User: The target is a YdhG-like domain-containing protein.

Target sequence: MGIIDAHLERAATGNRAALSRVYAVAREATPDLTEGESYGMPALLYRGKGFVAALESKSHLGLYPFSGKVLPAISDRLAGFDWSQGALKFTAQHEIPDDLLHLIFETRRGEIDAQLDRKKR

Starting minibinder: MSRRERREFKREHRRRKREYERLKRLAEGSEEASDYVQEIGDLLAMAAANPGLADELFGFIDEKLAKLRREVAKLQ

Structure prediction before any mutation:
């Protein structure tokens, strides 16, 4: 059992599918993701960097892209959701649409690639 | 989270953000410091978004701030 599945088992039954869906879309959209921890949070990792975590809070769910720049860069597409630089809020009853998830993941992947490819030069 | 805990969180986050902004300006142009600057900025944003993770995230922020202080000291 992977670390993400173990944490999903602790989630409220009504939230598990919505949290699991975030990870499923990430895996469909992005090759070579691994499971791990990033800053103490269970997460998918891309090239060793925190890529996404989806966690319960008291009254909502949060998507955490491990970046203060990803969500502001696409803010014109975040209408209808509460968000900050570090998190996009959602619920099991108001999930993040697939096309928005793909955009988030594409943006974070591009950010990680730019950071790491610059260092290889 | 209690009213006291929320107030303490806001104070502790603001204190770290102020030091970060000062160090970021002093490190401007330093390639050696740039990863720490980016990482601390990202962690501050996540802590603001999720105060329930403050203890862990502040720990990582403090560790990286110490490293950034050392890089800035080399530039003096």
């Amino acid at each position: 059992m992977g670390i993400i599945d173990a944490h999903l088992e602790r989630a409220a039954t009504g939230n598990r599918a919505a949290l699991s869906r975030v990870y499923a879309v990430a895996r469909e959209a992005t090759p070579d993701l691994t499971e791990g921890e990033s800053y103490g949070m269970p997460a998918l990792l891309y090239r060793g960097k925190g890529f996404v975590a989806a966690l319960e809070s008291k009254s909502h769910l949060g998507l955490y892209p491990f970046s203060g720049k990803v969500l502001p860069a696409i803010s014109d597409r975040l209408a209808g959701f509460d968000w900050s630089q570090g998190a996009l809020k959602f619920t099991a009853q108001h999930e993040i649409p697939d096309d928005l998830l793909h955009l988030i993941f594409e943006t974070r992947r591009g950010e990680i690639d730019a950071q790491l490819d610059r260092k290889k030069r | 989270m209690s009213r006291r805990e929320r107030r303490e969180f806001k104070r502790e986050h603001r204190r770290r953000k102020r030091e970060y902004e000062r160090l970021k300006r002093l490190a401007e142009g330093s390639e050696e410091a740039s990863d720490y600057v980016q990482e601390i900025g990202d962690l501050l944003a996540m802590a603001a978004a999720n105060p329930g993770l403050a203890d862990e995230l502040f720990g990582f922020i403090d560790e990286k701030l110490a490293k950034l202080r050392r890089e800035v000291a080399k530039l003096q």

Expert: Every structure, gain, loss and neutral result described here is computed, not measured.

User: What does the binder edit L53R do?

Expert: L53 sits in a binder loop and rests against target M41. With arginine there, predicted affinity is much higher. R53 still lies against M41, while binder Q38 gains a hydrogen bond to target Q115 and binder N50 loses its bond to target Y64. Arginine may suit this spot by combining a nonpolar stem with a water-friendly tip, but the contacts do not explain so large a gain. This mutant becomes the parent.

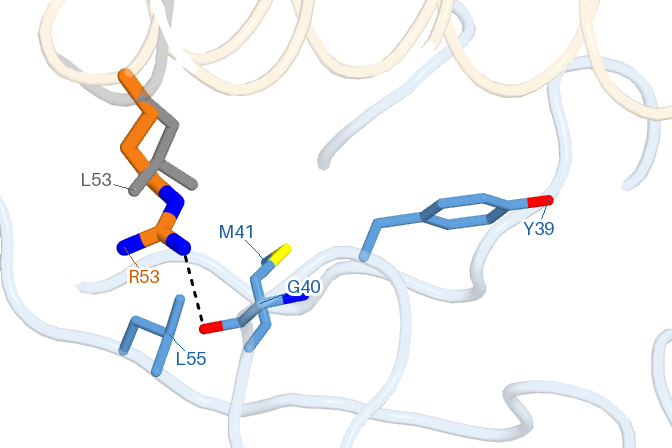
L53R beside target Y39, G40, M41 and L55, with the old side chain gray, the new one orange and target residues blue. Dashes in these pictures mark polar contacts in a single prediction; the description keeps to bonds found in a majority of the models.

User: What about F60V?

Expert: F60, in the binder's third helix, leans on target Y39. The edit is predicted to be very harmful. The mutant cannot be placed reliably on the target, so its contacts are unknown. Valine is probably too short to replace the aromatic ring against Y39, and it is also less suited to a helix.

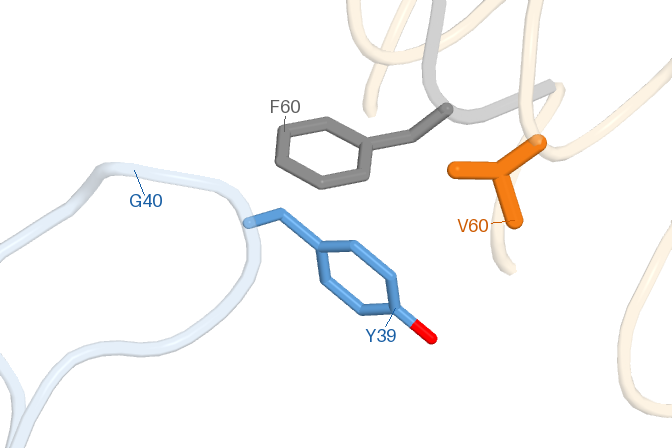
F60V with target Y39 and G40.

User: How does E31Y fare?

Expert: E31, in the binder's second helix, only grazes target R118 and K119. Predicted affinity is essentially unchanged. The tyrosine just brushes K119, which suggests that this position is too peripheral for either a charge or a ring to matter much. The parent keeps E31.

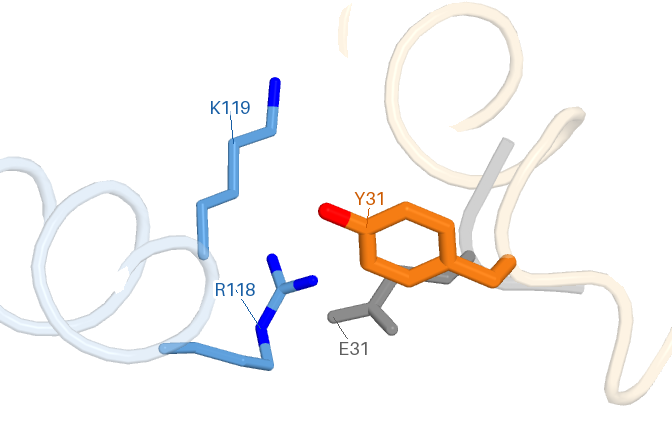
E31Y near target R118 and K119.

User: And Q38H?

Expert: In the parent, Q38 on the second helix lies against target Q115 and hydrogen-bonds to it. Predicted affinity is lower with histidine. H38 makes only glancing contact with target K69, Q115 and R118. Elsewhere, binder E39 loses its salt bridge to target K49, and binder K64 comes away from target Y39. The ring may shift how the binder sits, spreading the cost beyond the edited position. Q38 stays.

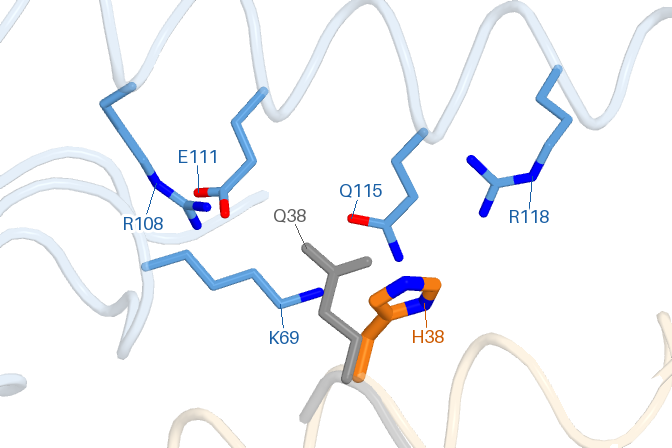
Q38H among target K69, R108, E111, Q115 and R118.

User: What happens with L43Y?

Expert: L43 extends from the binder's second helix to meet target Y39. This mutant's predicted affinity is far lower than the parent's. No dependable bound arrangement emerges for it. A plausible reading is that leucine fits a snug nonpolar space beside Y39, where a longer, rigid ring with a hydroxyl group cannot settle.

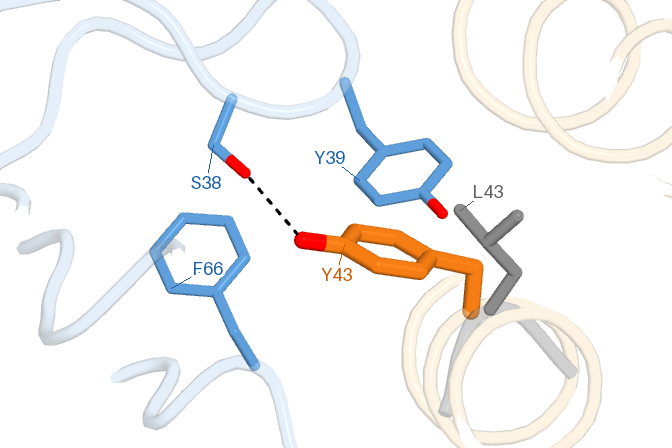
L43Y with target S38, Y39 and F66.

User: What is the effect of A49W?

Expert: A49, at the end of the binder's second helix, sits against the target loop residues G86 and A87. Tryptophan is predicted to be very harmful here, and the modelled complex is too uncertain to read contacts from. An alanine touching a glycine implies that the backbones are close, so there is probably no room for so large a side chain.

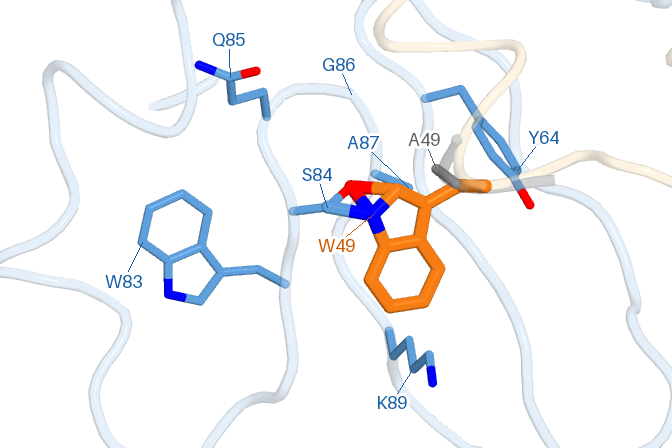
A49W with target Y64, W83, S84, Q85, G86, A87 and K89.

User: How about M46L?

Expert: The parent's M46, on the second helix, contacts target Y39 and F66. The edit is predicted to be very helpful. L46 keeps F66 and trades Y39 for target M41 and Y64. Branched leucine probably fills this hydrophobic patch more closely, and it has less flexibility to give up on binding than methionine does. The parent now carries M46L/L53R.

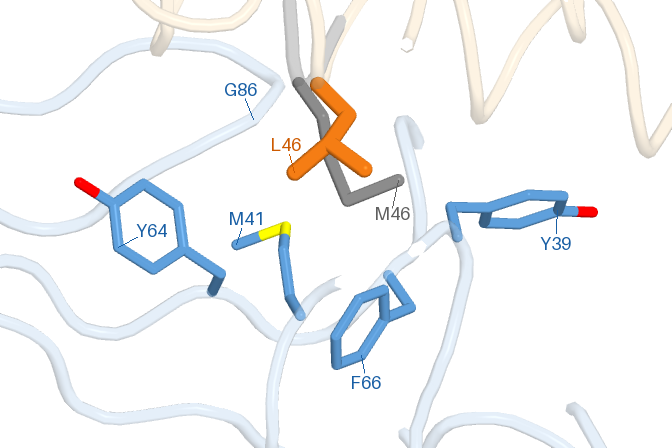
M46L among target Y39, M41, Y64, F66 and G86.

User: What does A49H do in this parent?

Expert: Binder A49 still rests on target G86 and A87. With histidine, predicted affinity is much lower. H49 hydrogen-bonds to target S84 and presses against S84, A87 and K89. Binder L46 also picks up target Y39, while binder D35 no longer lies against target K119. New contacts need not mean a better fit: the ring probably pushes the helix out of its close seat at G86. The edit is dropped.

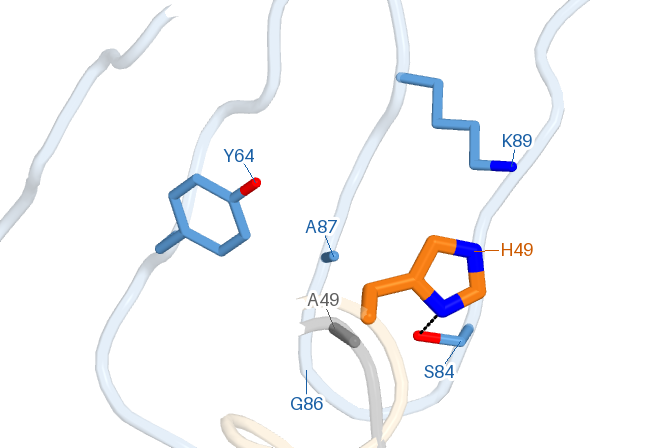
A49H with target Y64, S84, G86, A87 and K89.

User: And N50L?

Expert: N50, in the loop after the binder's second helix, touches target Y64, though its starting hydrogen bond to that residue is absent in the parent. Predicted affinity is higher with leucine. L50 reaches target M41 as well as Y64, while binder A49 loses touch with target A87. Replacing a polar amide with a hydrocarbon side chain likely extends the hydrophobic patch around binder L46. The parent becomes M46L/N50L/L53R.

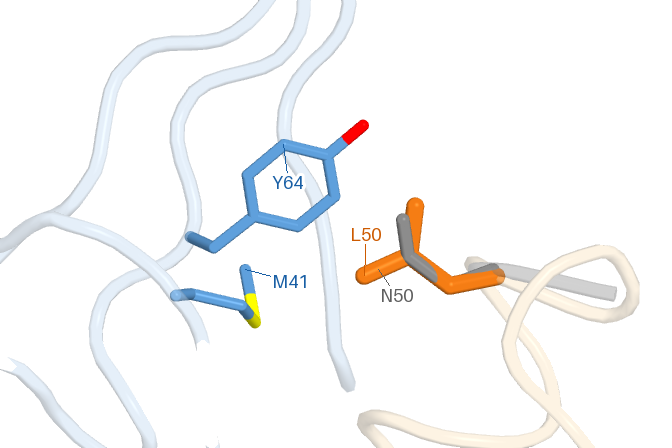
N50L beside target M41 and Y64.

User: What comes of E56L?

Expert: E56, on the binder's third helix, skims target Y39 and G40. The edit is predicted to be harmless, with no real gain. Leucine makes the same faint contacts, so it apparently lies too far out to bury its nonpolar surface against the target. E56 is retained.

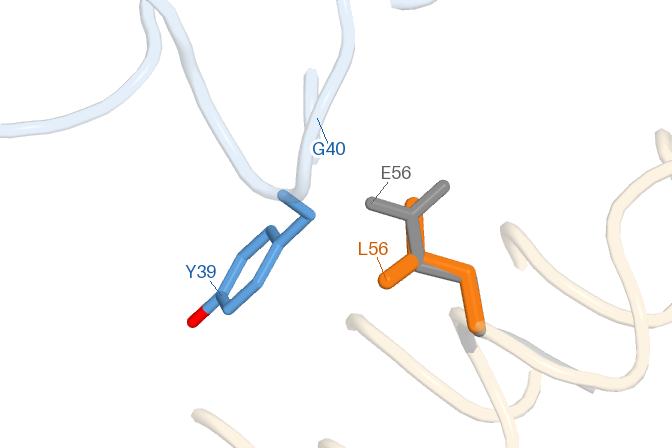
E56L near target Y39 and G40.

User: What about E31D?

Expert: In this parent, E31 has only a marginal contact with target R118. Predicted affinity stays about level. Aspartate keeps the negative charge on a shorter side chain and likewise just grazes R118, consistent with a position that contributes little. The parent is unchanged.

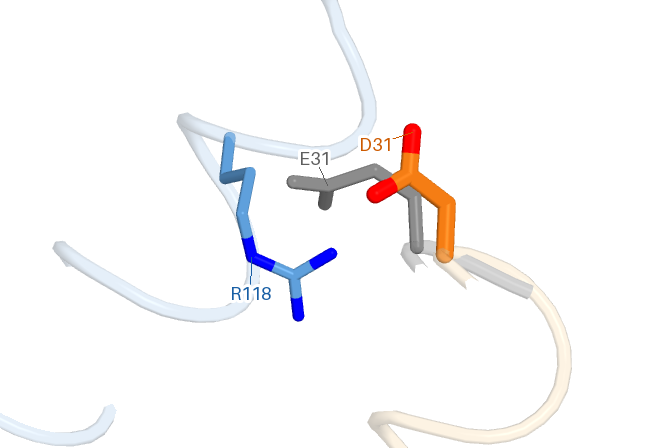
E31D near target R118.

User: How does E56Q compare with the parent?

Expert: Binder E56 lies at the fringe of target Y39 and G40. Glutamine is predicted to be neutral, and it touches the same residues just as lightly. Since it keeps the shape but removes the charge, that charge seems unimportant to the interface, as the leucine mutant also suggests. The edit is not carried forward.

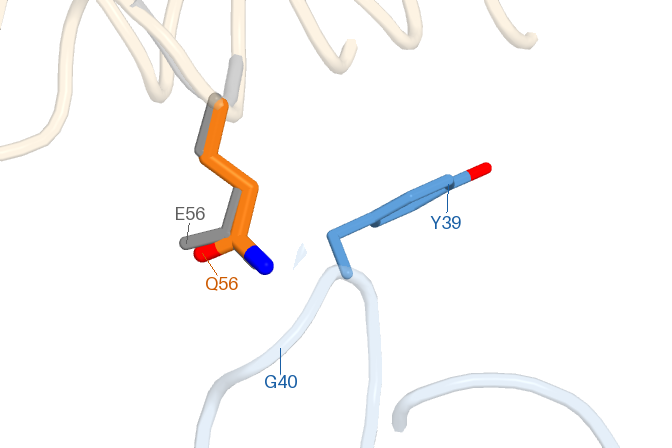
E56Q with target Y39 and G40.

User: What does Q38S do?

Expert: Binder Q38 rests on target Q115 and forms a hydrogen bond with it. Predicted affinity is about the same with serine, even though S38 has no consistent contact with the target. The bond therefore looks dispensable, and the predicted harm from Q38H more likely comes from accommodating the ring or from the contacts lost elsewhere. The parent keeps glutamine.

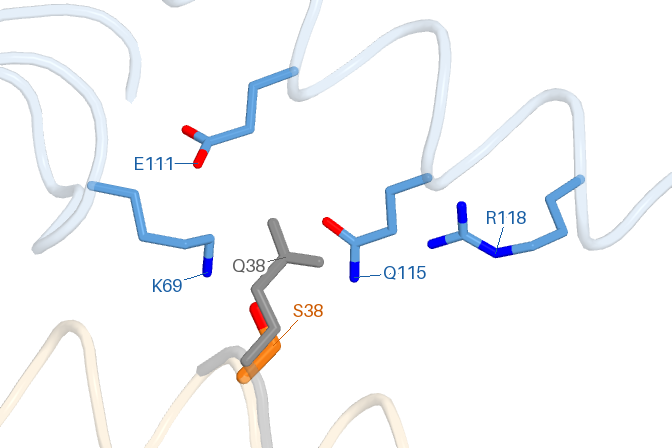
Q38S among target K69, E111, Q115 and R118.

User: And D42E?

Expert: D42, in the binder's second helix, nestles against target F66 and S67 and hydrogen-bonds to the backbone of G68, close to the like charge of target E111. The edit is predicted to be very harmful. E42 still meets F66 and S67 and forms a salt bridge with target R108, but the backbone bond is gone. The extra methylene probably carries the carboxylate past its spot at G68, and the more favorable charge pairing does not appear to compensate. D42 stays.

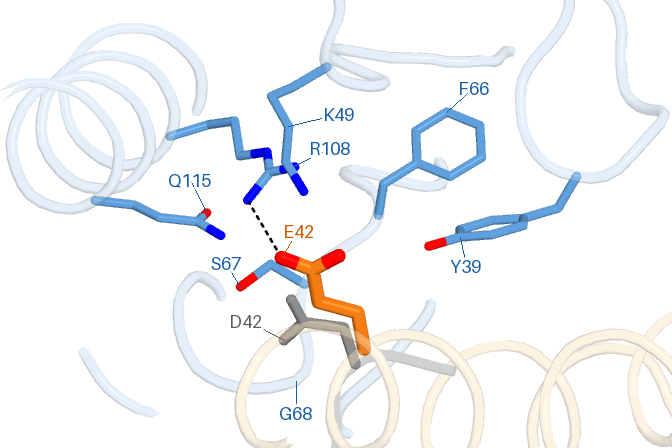
D42E with target F66, S67, G68, R108 and nearby residues.

User: What happens with S34Y?

Expert: S34, on the binder's second helix, hydrogen-bonds to target R118. Tyrosine leaves predicted affinity roughly where it is. Y34 lies against R118 instead, and binder Q38 switches its hydrogen bond from target Q115 to target K69. These exchanges may balance out, or the contacts may simply matter little. The parent retains serine.

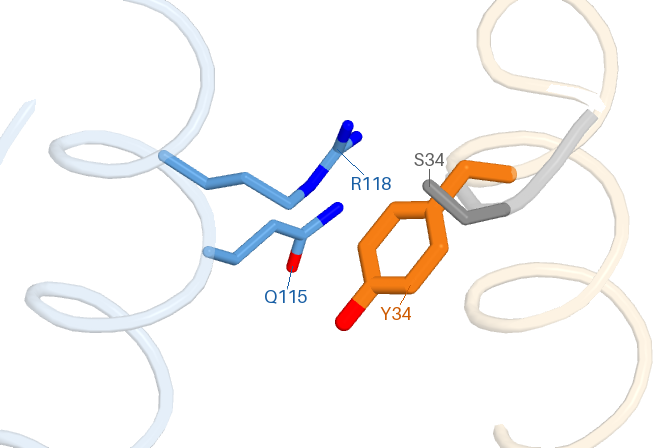
S34Y beside target Q115 and R118.

User: How about E31P?

Expert: Binder E31 only brushes target R118. Proline is predicted to be harmless, though no improvement, and it makes no lasting contact with the target. Proline often disrupts helices, but this position is near the start of the second helix, where its ring is probably easier to accommodate. The edit is not kept.

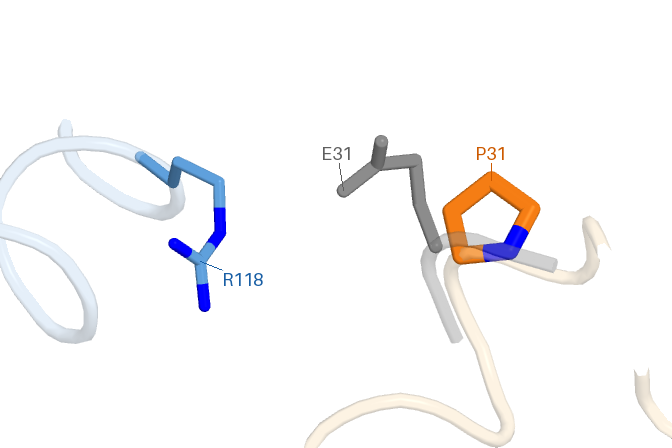
E31P with target R118.

User: What is the effect of A49M?

Expert: In the current parent, A49 sits against target G86. Predicted affinity is lower with methionine. M49 touches target S84, G86 and A87, yet it probably crowds that loop. Its flexibility may explain why the penalty is milder than for the rigid rings of tryptophan and histidine, although those edits are made in different parents. Alanine remains.

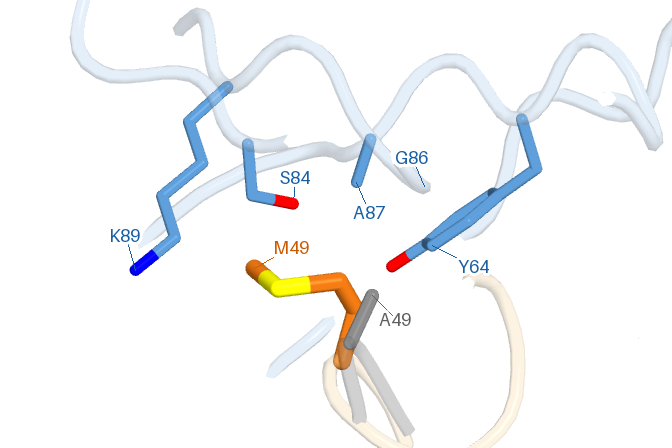
A49M with target Y64, S84, G86, A87 and K89.

User: Which design comes out best overall?

Expert: M46L/N50L/L53R, whose predicted affinity is far higher than that of the starting design and whose interface is modelled with confidence.

Its sequence: MSRRERREFKREHRRRKREYERLKRLAEGSEEASDYVQEIGDLLALAAALPGRADELFGFIDEKLAKLRREVAKLQ

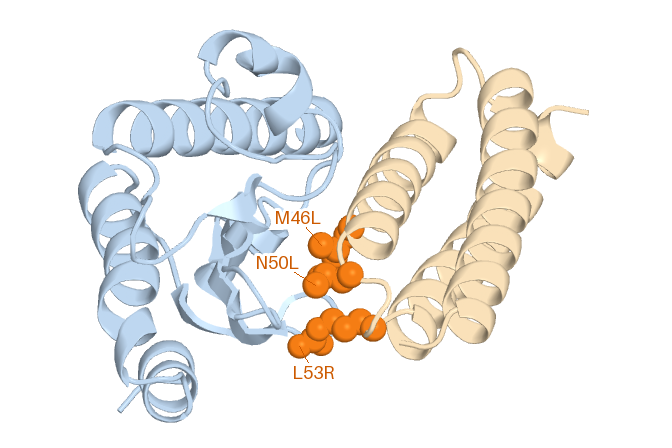
The whole M46L/N50L/L53R complex, with the target pale blue, the binder pale orange and the side chains that differ from the start as orange spheres.

User: What does this target want from a binder?

Expert: The predictions favor a closely fitted hydrophobic center. Leucines at binder positions 46 and 50 cover target M41 and Y64, with L46 also reaching F66, and arginine is preferred to leucine at binder position 53, beside M41. Target Y39 is best served, among the residues compared, by binder L43 and F60. Tyrosine at 43 and valine at 60 are both predicted to be very harmful.

Size also matters against the target's loops. Binder position 49 favors a small alanine next to target G86, and every larger replacement tried lowers predicted affinity, even when it adds contacts. Position 42 favors aspartate, whose length suits the backbone of target G68, over the longer glutamate.

The polar rim looks more forgiving. Binder positions 31, 34 and 56 tolerate the edits tried without gaining from them, and position 38 accepts serine, though histidine is best avoided. Binder D35 forms modelled salt bridges with target R118 and K119, as binder E39 does with target K49, so acidic side chains seem well placed there, but no mutant tests them directly.